The target belongs to the putative anti-sigma-factor antagonist family, from Alphaproteobacteria, and may be one domain of a longer protein.

Target sequence: MSITLSVQSAGNVATVVVRGALTSDTQTAFKQQVEPVLSNPSVSKIKLDFSGLQSIEAASSGMLMFLSATAKSKNKSLGVSNANQQVLAVMHKANLGKVLEIA

The binder was an antibody Fv, a heavy and a light variable domain, with each chain numbered sequentially from its first residue.

Starting sequence: VH: QVQLVQSGAEVKKPGSSVKVSCKASGYISDLELINWVRQAPGQGLEWMGWIFLSVGFSYYNPKFKGRVTITADKSTSTAYMELSSLRSEDTAVYYCARSNLQDDDFYWGQGTTVTVSS VL: DIVMTQSPDSLAVSLGERATINCRSSQSLRESDGDNDLEWYQQKPGQPPKLLIYKASNRASGVPDRFSGSGSGTDFTLTISSLQAEDVAVYYCFHHGPFSLTFGGGTKVEIK

Predicted structure:
Amino acid sequence: MSITLSVQSAGNVATVVVRGALTSDTQTAFKQQVEPVLSNPSVSKIKLDFSGLQSIEAASSGMLMFLSATAKSKNKSLGVSNANQQVLAVMHKANLGKVLEIA
Amino acid sequence: QVQLVQSGAEVKKPGSSVKVSCKASGYISDLELINWVRQAPGQGLEWMGWIFLSVGFSYYNPKFKGRVTITADKSTSTAYMELSSLRSEDTAVYYCARSNLQDDDFYWGQGTTVTVSS
Amino acid sequence: DIVMTQSPDSLAVSLGERATINCRSSQSLRESDGDNDLEWYQQKPGQPPKLLIYKASNRASGVPDRFSGSGSGTDFTLTISSLQAEDVAVYYCFHHGPFSLTFGGGTKVEIK
Repeated sequence: MSITLSVQSAGNVATVVVRGALTSDTQTAFKQQVEPVLSNPSVSKIKLDFSGLQSIEAASSGMLMFLSATAKSKNKSLGVSNANQQVLAVMHKANLGKVLEIA
Repeated sequence: QVQLVQSGAEVKKPGSSVKVSCKASGYISDLELINWVRQAPGQGLEWMGWIFLSVGFSYYNPKFKGRVTITADKSTSTAYMELSSLRSEDTAVYYCARSNLQDDDFYWGQGTTVTVSS
Repeated sequence: DIVMTQSPDSLAVSLGERATINCRSSQSLRESDGDNDLEWYQQKPGQPPKLLIYKASNRASGVPDRFSGSGSGTDFTLTISSLQAEDVAVYYCFHHGPFSLTFGGGTKVEIK
């Protein structure tokens, strides 16, 4: 029912640890918490760590596409790691590998 | 099997704005993108931006940054493109076009002629 | 981002003869699955573009056998093996990447 982000920076790389679920109810909060990282001029690479992400709704895949487009417009890369099998299945069905790196 | 129907032709004065609508019908999935593309007389095709119809997030060609606003009304499955501070070189046919990351289908609306003249 | 360069700008071909149109992209259009994300469109005056070829070499439904696409990576070709009167049009190569649409400049094909 909620989503929280913890940001850890090392040089030009920001690792964003995501906990909770990405749904229509939480996607605005997710976007708001990622915006400062996207706007940080010292950051050129953003890694979304989904180890704490329990689930993602299919409709919320558009949020990840939008964030990837926004990162690209700011000359930053965006990737996802540590997604569970259910989250990976949603991401693969939405073809998100075309717009972001999935490790 | 998505069909796109655009609003009718517009005649505008320089300095004004125009808002073109694009109504999507048929089966509409959660991941539909509506693109806006224009074509000036005798010229090639120029992409302006897109909107994610289900969530209303839009992305723009930097060339049009600050002059184009793309919006959507999910309840009517309608996307809108508004171009401000019109100049004579904005005279063109404006197309909407459907794309989706889940498939390779790309469908065009019928086009909307916008004429900018004094 | 990706720039698409078409050649020639115009092409005059006798009825029944072969027409060849080239497209070069500034970056490889080859996807991880081996497919090339390049399309060819035909546009007649007053009409929206019509899809001819997708993924560089696959004919769209209803497109005659005389149209074929080839190439990979950065270099692609559209061939009309035997030009018909109804093939007079402008042809565009097209890439719809995840974030933008990129069109070639177009090639006008006419009857000689």

The structures and the outcomes below were computed, not measured: a structure prediction model's own interface score, rather than any assay, decided how each design compared.

The site was largely helical. One helix presented G62, M63, M65, F66, S68, A69 and K72, a mostly nonpolar strip with a lysine at its end. Beside it lay K93 and A94, the loop residue N95, then K98 and V99. In the starting design, heavy W50 and F52 met M65, heavy F57 reached K31, M63 and F66, and heavy L101 touched M65 and V99 while its backbone hydrogen-bonded to N95. Light F99 covered S68, A69, K72 and V99, and light D1 formed a salt bridge with K72. This was the first incumbent, the design against which the next was judged.

**Design 1: heavy 59, light 98 and 99**

This design combined Y to H at heavy position 59, P to A at light position 98 and F to Y at light position 99. It scored below the incumbent, which was kept. In the incumbent, heavy Y59 lay against A69, light P98 against K98 and V99, and light F99 against S68, A69, K72 and V99. None of the three replacements was placed with confidence. Trimming P98 and adding polarity at the other two positions may have weakened a largely nonpolar contact, but the three edits were not separated.

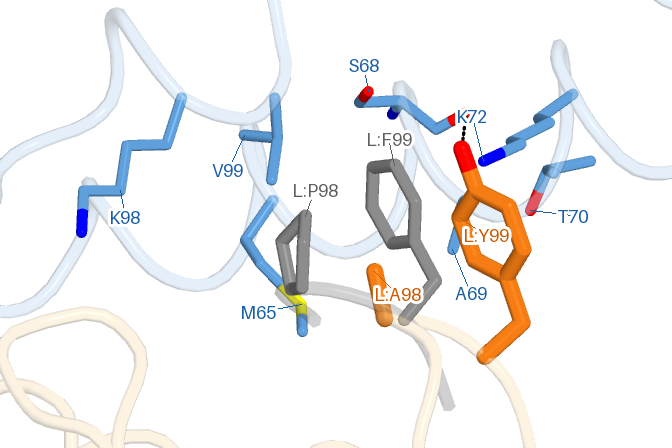
Light F99Y and P98A near target residues S68, A69, K72, K98 and V99, with the old side chains in gray, the new ones in orange and the target in blue. Throughout, dashed lines are the polar contacts of just the one model drawn; the text counts only contacts that most of the models share.

**Design 2: heavy 52**

The single edit was F to L at heavy position 52, in CDR-H2. Predicted affinity increased, and this design became the incumbent. Both side chains touched G62 and M65, so the direct contact was conserved. Around it, heavy V55 gained G62, heavy F57 exchanged M63 for A69, and heavy L101 exchanged M65 for N95. A plausible reading is that the smaller, still nonpolar leucine let its neighbors settle differently against the helix.

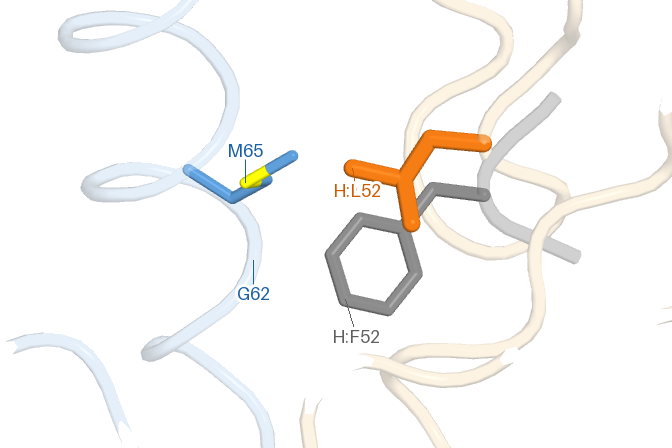
Heavy F52L beside target residues G62 and M65.

**Design 3: heavy 31, light 31 and 96**

Three edits came together: L to I at heavy position 31, E to D at light position 31 and H to N at light position 96. The modelled interface improved, and the design replaced the incumbent. Heavy I31 held the same contact with A94 that L31 had made. Light E31 had only grazed K98, whereas D31 formed a salt bridge with it. Light 96 had no steady target contact before or after, and heavy L101 lost its contact with K98. The new salt bridge is the likeliest contributor, since opposite charges attract, but E31 carried the same charge and no edit was tested alone.

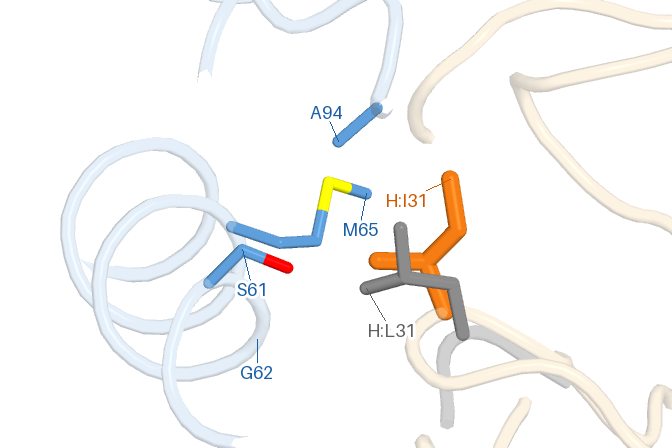
Heavy L31I near target residues S61, G62, M65 and A94.

**Design 4: light 98 and 99**

Here P became S at light position 98 and F became Q at light position 99. Predicted binding was far weaker, and the incumbent stayed. P98 had rested on V99, and F99 had covered S68, A69, K72 and V99; neither S98 nor Q99 was confidently positioned. Both edits replaced nonpolar side chains with polar ones, which probably suited V99 and A69 poorly. Their separate costs remain unknown.

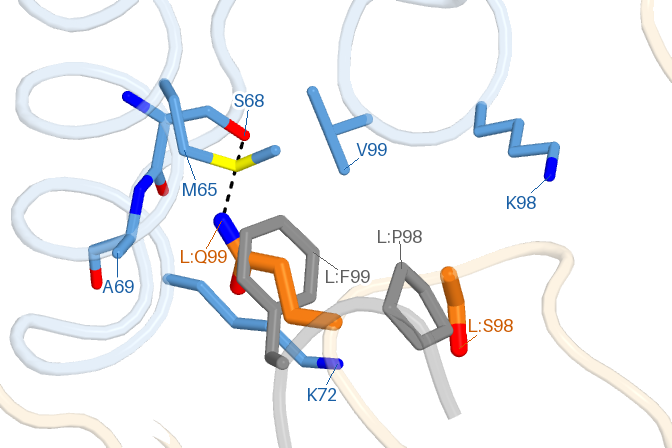
Light F99Q and P98S near target residues S68, A69, K72 and V99.

**Design 5: heavy 30**

D was changed to F at heavy position 30, in CDR-H1. The edit was predicted to be harmless, with a score about level with the incumbent, which was retained. D30 had touched A59; F30 touched A59 and its neighbor A58. The aromatic ring covered slightly more nonpolar surface, but evidently too little to matter in the prediction.

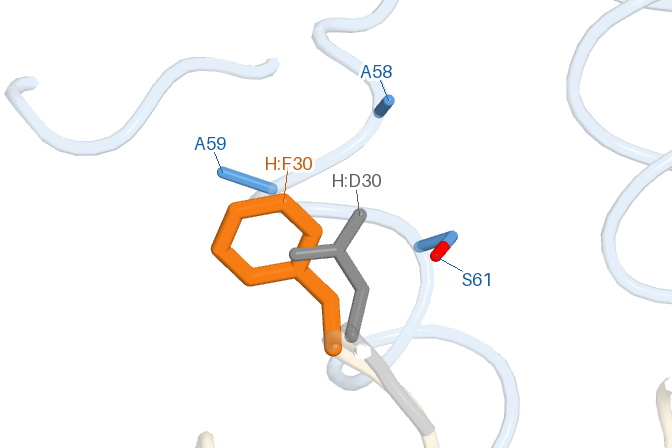
Heavy D30F near target residues A58, A59 and S61.

**Design 6: heavy 54**

The edit was S to T at heavy position 54, in CDR-H2. It was predicted to be very harmful, and the incumbent was kept. S54 made only a slight contact with G62, and T54 had no reliable placement. Threonine adds just one methyl group to serine, so the drop may mean that there was little spare room beside G62, though the contacts do not prove it.

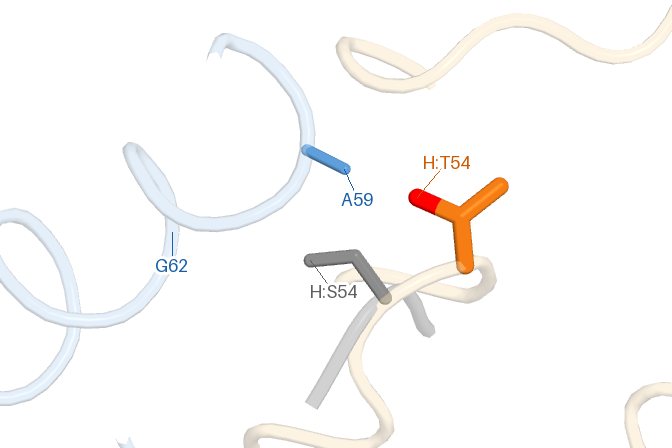
Heavy S54T near target residues A59 and G62, with the variant laid onto the earlier design's pose.

**Design 7: heavy 33**

L was replaced by F at heavy position 33, in CDR-H1. Predicted affinity decreased sharply, leaving the incumbent in place. L33 had been in contact with M65, and F33 could not be placed confidently there. Both residues are nonpolar, so size is the more likely problem: the bulkier ring may not have fitted the space that leucine filled.

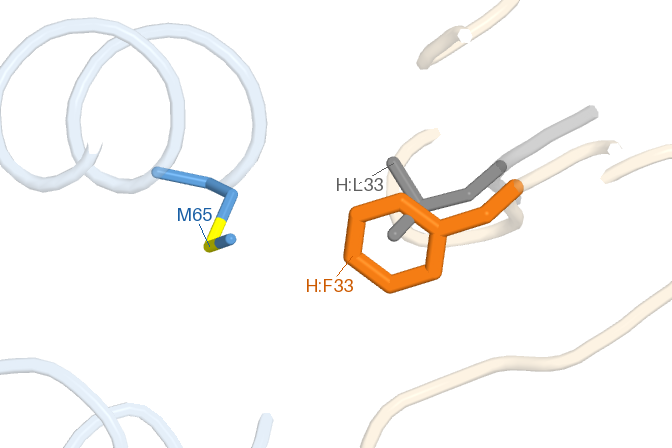
Heavy L33F facing target residue M65.

**Design 8: heavy 102, light 99**

This design paired Q to L at heavy position 102 with F to Y at light position 99. It scored far below the incumbent, which remained. The Q102 side chain had hydrogen-bonded to the backbone of K93 and touched A94; L102 kept only A94. Light Y99 retained every contact of F99, with S68, A69, K72 and V99, and added a hydrogen bond to S68. The lost bond to K93 may have contributed, but the listed contacts do not account for so large a fall.

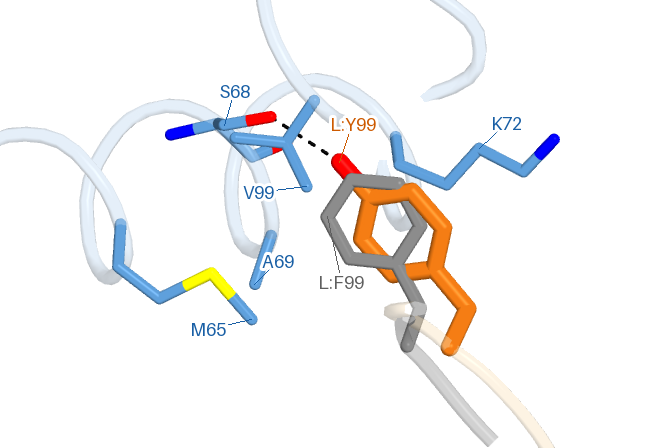
Light F99Y near target residues S68, A69, K72 and V99.

**Design 9: heavy 55 and 102**

V became Y at heavy position 55, and Q became S at heavy position 102. Predicted binding was stronger, and the design was carried forward as the incumbent. V55 had touched only G62. Y55 reached G62 and M63, and its side chain hydrogen-bonded to Q27 and to the backbones of A59 and M63. S102 kept A94 but gave up the Q102 bond to the backbone of K93, so that bond was not indispensable. Heavy D30 also gained a hydrogen bond to the backbone of G62, while L52 lost its contact there. Tyrosine's larger, partly polar side chain probably helped, although the two edits were not tested apart.

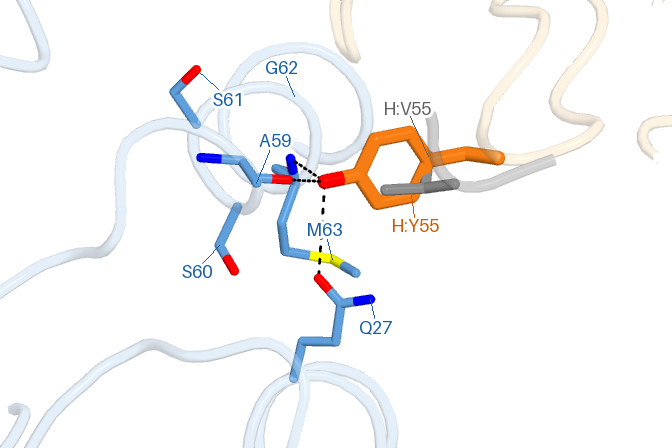
Heavy V55Y near target residues Q27, A59, G62 and M63.

**Design 10: heavy 99 and 102**

The edits were S to L at heavy position 99 and S to F at heavy position 102, both in CDR-H3. The modelled interface deteriorated badly, and the incumbent was kept. Position 99 had no steady target contact with either residue. F102 touched K93 as well as the A94 that S102 had met, yet the whole pose shifted. Heavy D30 lost its bond to G62, Y59 its contact with S73, and L101 its contact with V99. The added bulk in this loop may have forced the shift, but which edit was responsible is unresolved.

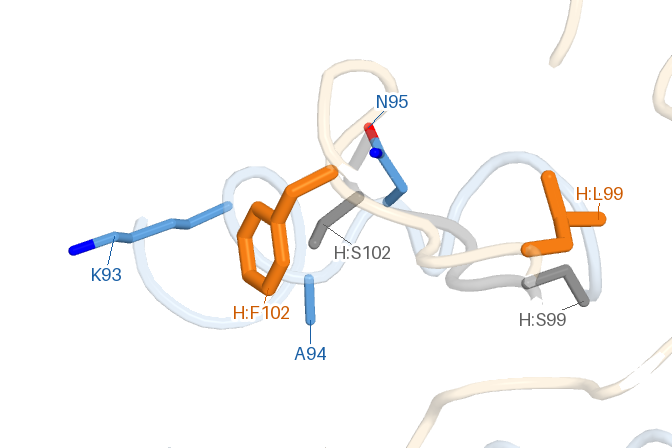
Heavy S102F and S99L near target residues K93, A94 and N95.

**Design 11: heavy 52**

L was changed to R at heavy position 52. Predicted affinity fell steeply, and the incumbent stood. L52 had been lying against M65 and F66, and the model gave no dependable position for R52. A charged side chain facing two nonpolar residues is a likely reason.

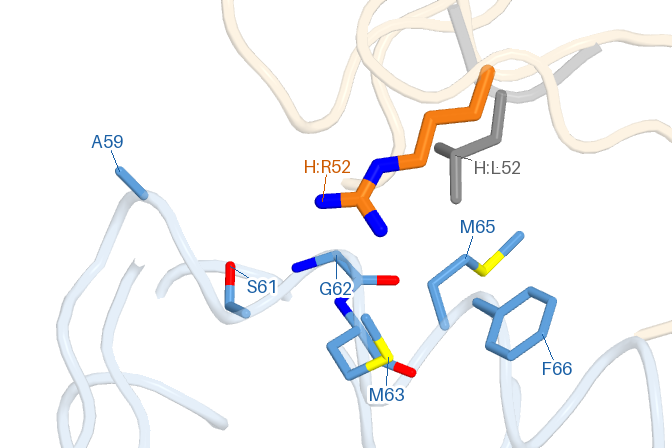
Heavy L52R near target residues G62, M65 and F66, with the variant laid onto the earlier design's pose.

**Design 12: heavy 52**

The same leucine was changed to K at heavy position 52. This too scored far below the incumbent, which was retained. K52 was placed, touching G62 and M65, but F66 was lost. Light S32 gained a side-chain hydrogen bond to the backbone of G97. Against that, heavy D30 lost its bond to G62, Y55 its bond to M63 and Y59 its contact with S73. As with arginine, positive charge probably suited this nonpolar spot poorly.

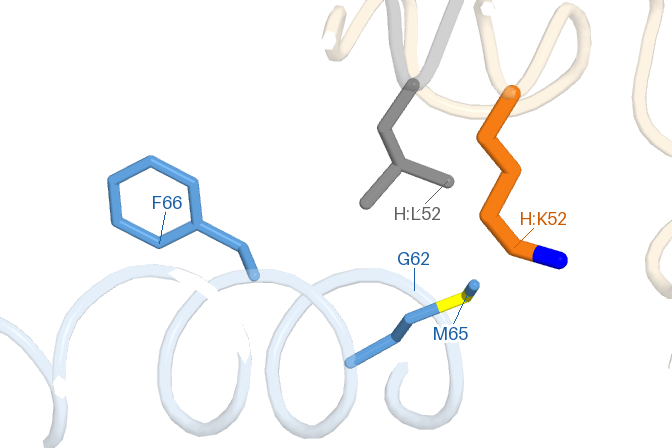
Heavy L52K near target residues G62, M65 and F66.

**Design 13: heavy 100, light 33**

Two edits were combined: N to V at heavy position 100 and D to F at light position 33. The pair was predicted to be helpful, and this design became the incumbent. Position 100 had no steady target contact before or after. Light D33 had made only a marginal contact with N95, whereas F33 lay against L88, M91, H92, G97 and I102. Heavy D104 gained a salt bridge with K98, Y55 reached K31, and light D31 touched G97; the D30 bond to G62 and the Y59 contact with S73 disappeared. An aromatic ring on a mostly nonpolar patch is the likeliest source of the gain, though a contribution from V100 cannot be excluded.

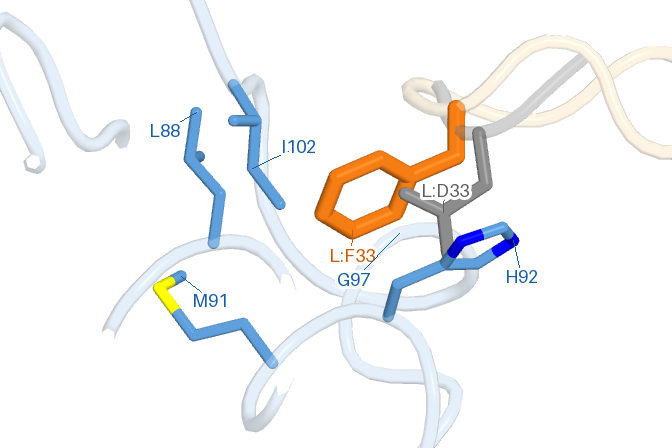
Light D33F near target residues L88, M91, H92, G97 and I102, with the old binder laid onto the new pose.

**Design 14: heavy 31 and 55**

I became L at heavy position 31, and Y became F at heavy position 55. Predicted affinity was essentially unchanged, and the incumbent was kept. I31 had touched S61 and G62; L31 touched A59 instead. F55 preserved all the contacts of Y55, with K31, G62, M63 and F66. By this stage Y55 was no longer making its earlier hydrogen bonds, which may be why losing the hydroxyl cost little.

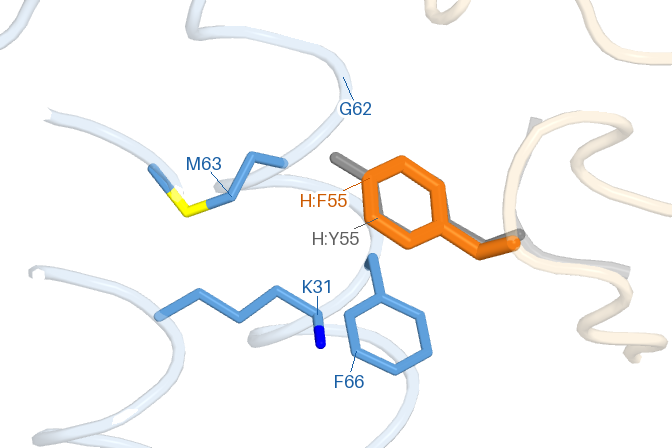
Heavy Y55F near target residues K31, G62, M63 and F66.

**Design 15: heavy 57**

The edit was F to Y at heavy position 57, in CDR-H2. It scored on a par with the incumbent, which stayed. F57 had touched F66, A69 and T70. Y57 kept F66 and A69, and its side chain gained a hydrogen bond to the backbone of A69, while heavy L101 lost L96. The ring was common to both, and the small gains and losses appear to have balanced.

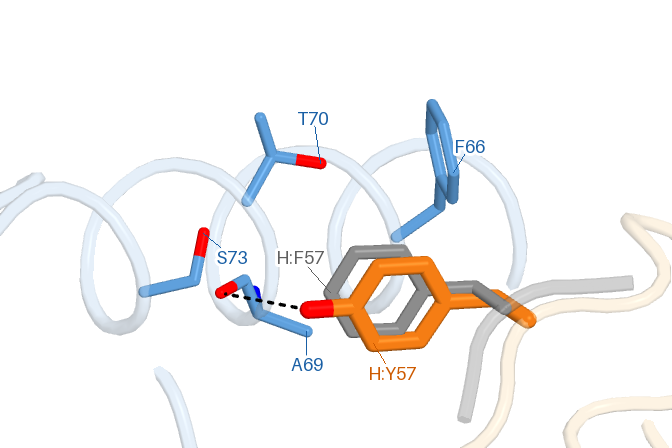
Heavy F57Y near target residues F66, A69 and T70.

**Design 16: heavy 55, light 98**

Y was cut back to A at heavy position 55, and P was changed to Y at light position 98. Predicted binding was weaker, so the incumbent remained. A55 kept F66 but lost K31, G62 and M63. Light Y98 touched the same M65, K98 and V99 as P98. Heavy L33 lost M65, while D104 gained a hydrogen bond to N95. The missing surface at position 55 is the more visible loss, but the edits were not separated.

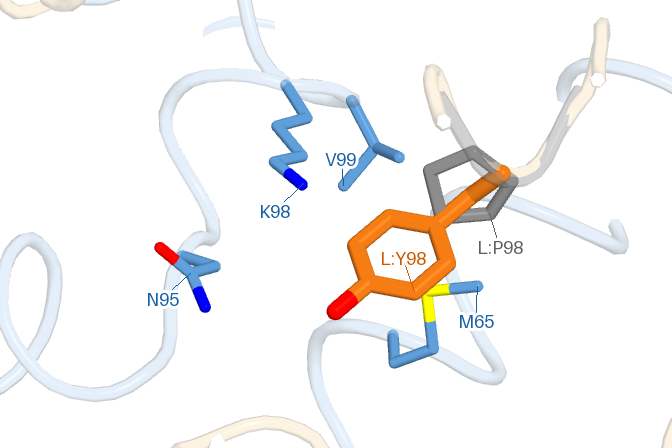
Light P98Y near target residues M65, K98 and V99.

**Design 17: heavy 104**

D was lengthened to E at heavy position 104, in CDR-H3. The prediction barely moved, and the incumbent was kept. Both acids formed a salt bridge with K98, and E104 added a hydrogen bond to N95. Keeping the negative charge opposite the lysine probably explains the tolerance.

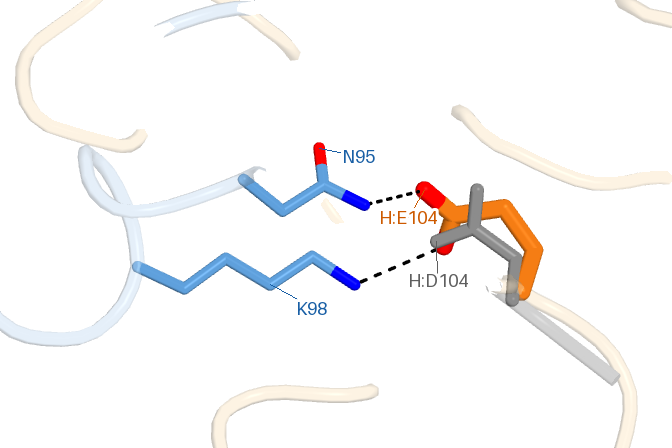
Heavy D104E near target residues N95 and K98.

**Design 18: heavy 59**

The edit was Y to V at heavy position 59. It was predicted to be harmless, leaving the incumbent unchanged. Y59 had touched K72, and V59 made only a faint contact with A69. Heavy I31 gained A59 and D104 gained a hydrogen bond to N95, while light S32 lost its bond to the backbone of I102. Y59 seems to have contributed little by this stage.

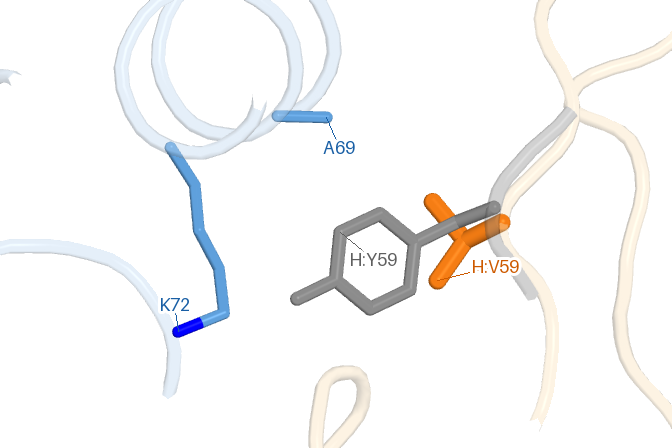
Heavy Y59V near target residues A69 and K72.

**The final design**

The best design overall was the one with heavy V100 and light F33, which built on the earlier gains. Its predicted interface was confident, and it scored far above the starting design.

Final sequence: VH: QVQLVQSGAEVKKPGSSVKVSCKASGYISDIELINWVRQAPGQGLEWMGWILLSYGFSYYNPKFKGRVTITADKSTSTAYMELSSLRSEDTAVYYCARSVLSDDDFYWGQGTTVTVSS VL: DIVMTQSPDSLAVSLGERATINCRSSQSLRDSFGDNDLEWYQQKPGQPPKLLIYKASNRASGVPDRFSGSGSGTDFTLTISSLQAEDVAVYYCFHNGPFSLTFGGGTKVEIK

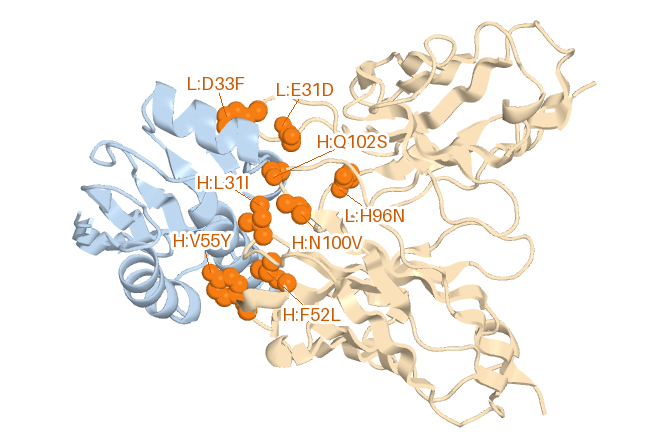
The whole final complex, with the target in pale blue, the binder in pale orange and the side chains that differ from the start as orange spheres.

**What this target wants from a binder**

The predictions favored a nonpolar heavy-chain center against G62, M65 and F66. Heavy 52 wanted leucine: phenylalanine scored lower, and arginine and lysine much lower. Heavy 33 also favored leucine over phenylalanine, and heavy 54 favored serine over even the slightly larger threonine. Heavy 55 appeared to want a broad aromatic side chain. Tyrosine arrived in a gain, phenylalanine was equivalent and alanine came with a loss, though each was tested alongside another edit. Heavy 57 accepted either phenylalanine or tyrosine.

On the light chain, phenylalanine at 33 probably suited the patch formed by L88, M91, G97 and I102. Phenylalanine at 99 was the safest choice over S68, A69, K72 and V99, since every design that replaced it scored lower, always with a second edit present. Acidic residues facing K98 were favored at heavy 104, where aspartate and glutamate were equivalent, and perhaps at light 31.

At heavy 102, small serine was part of a gain, while leucine and phenylalanine appeared only in designs that fell far. Heavy 30 and 59 tolerated change and offered little leverage. The predictions therefore advise against positive charge at heavy 52, extra bulk at heavy 33 and 54, and, more tentatively, polar replacements at light 98 and 99.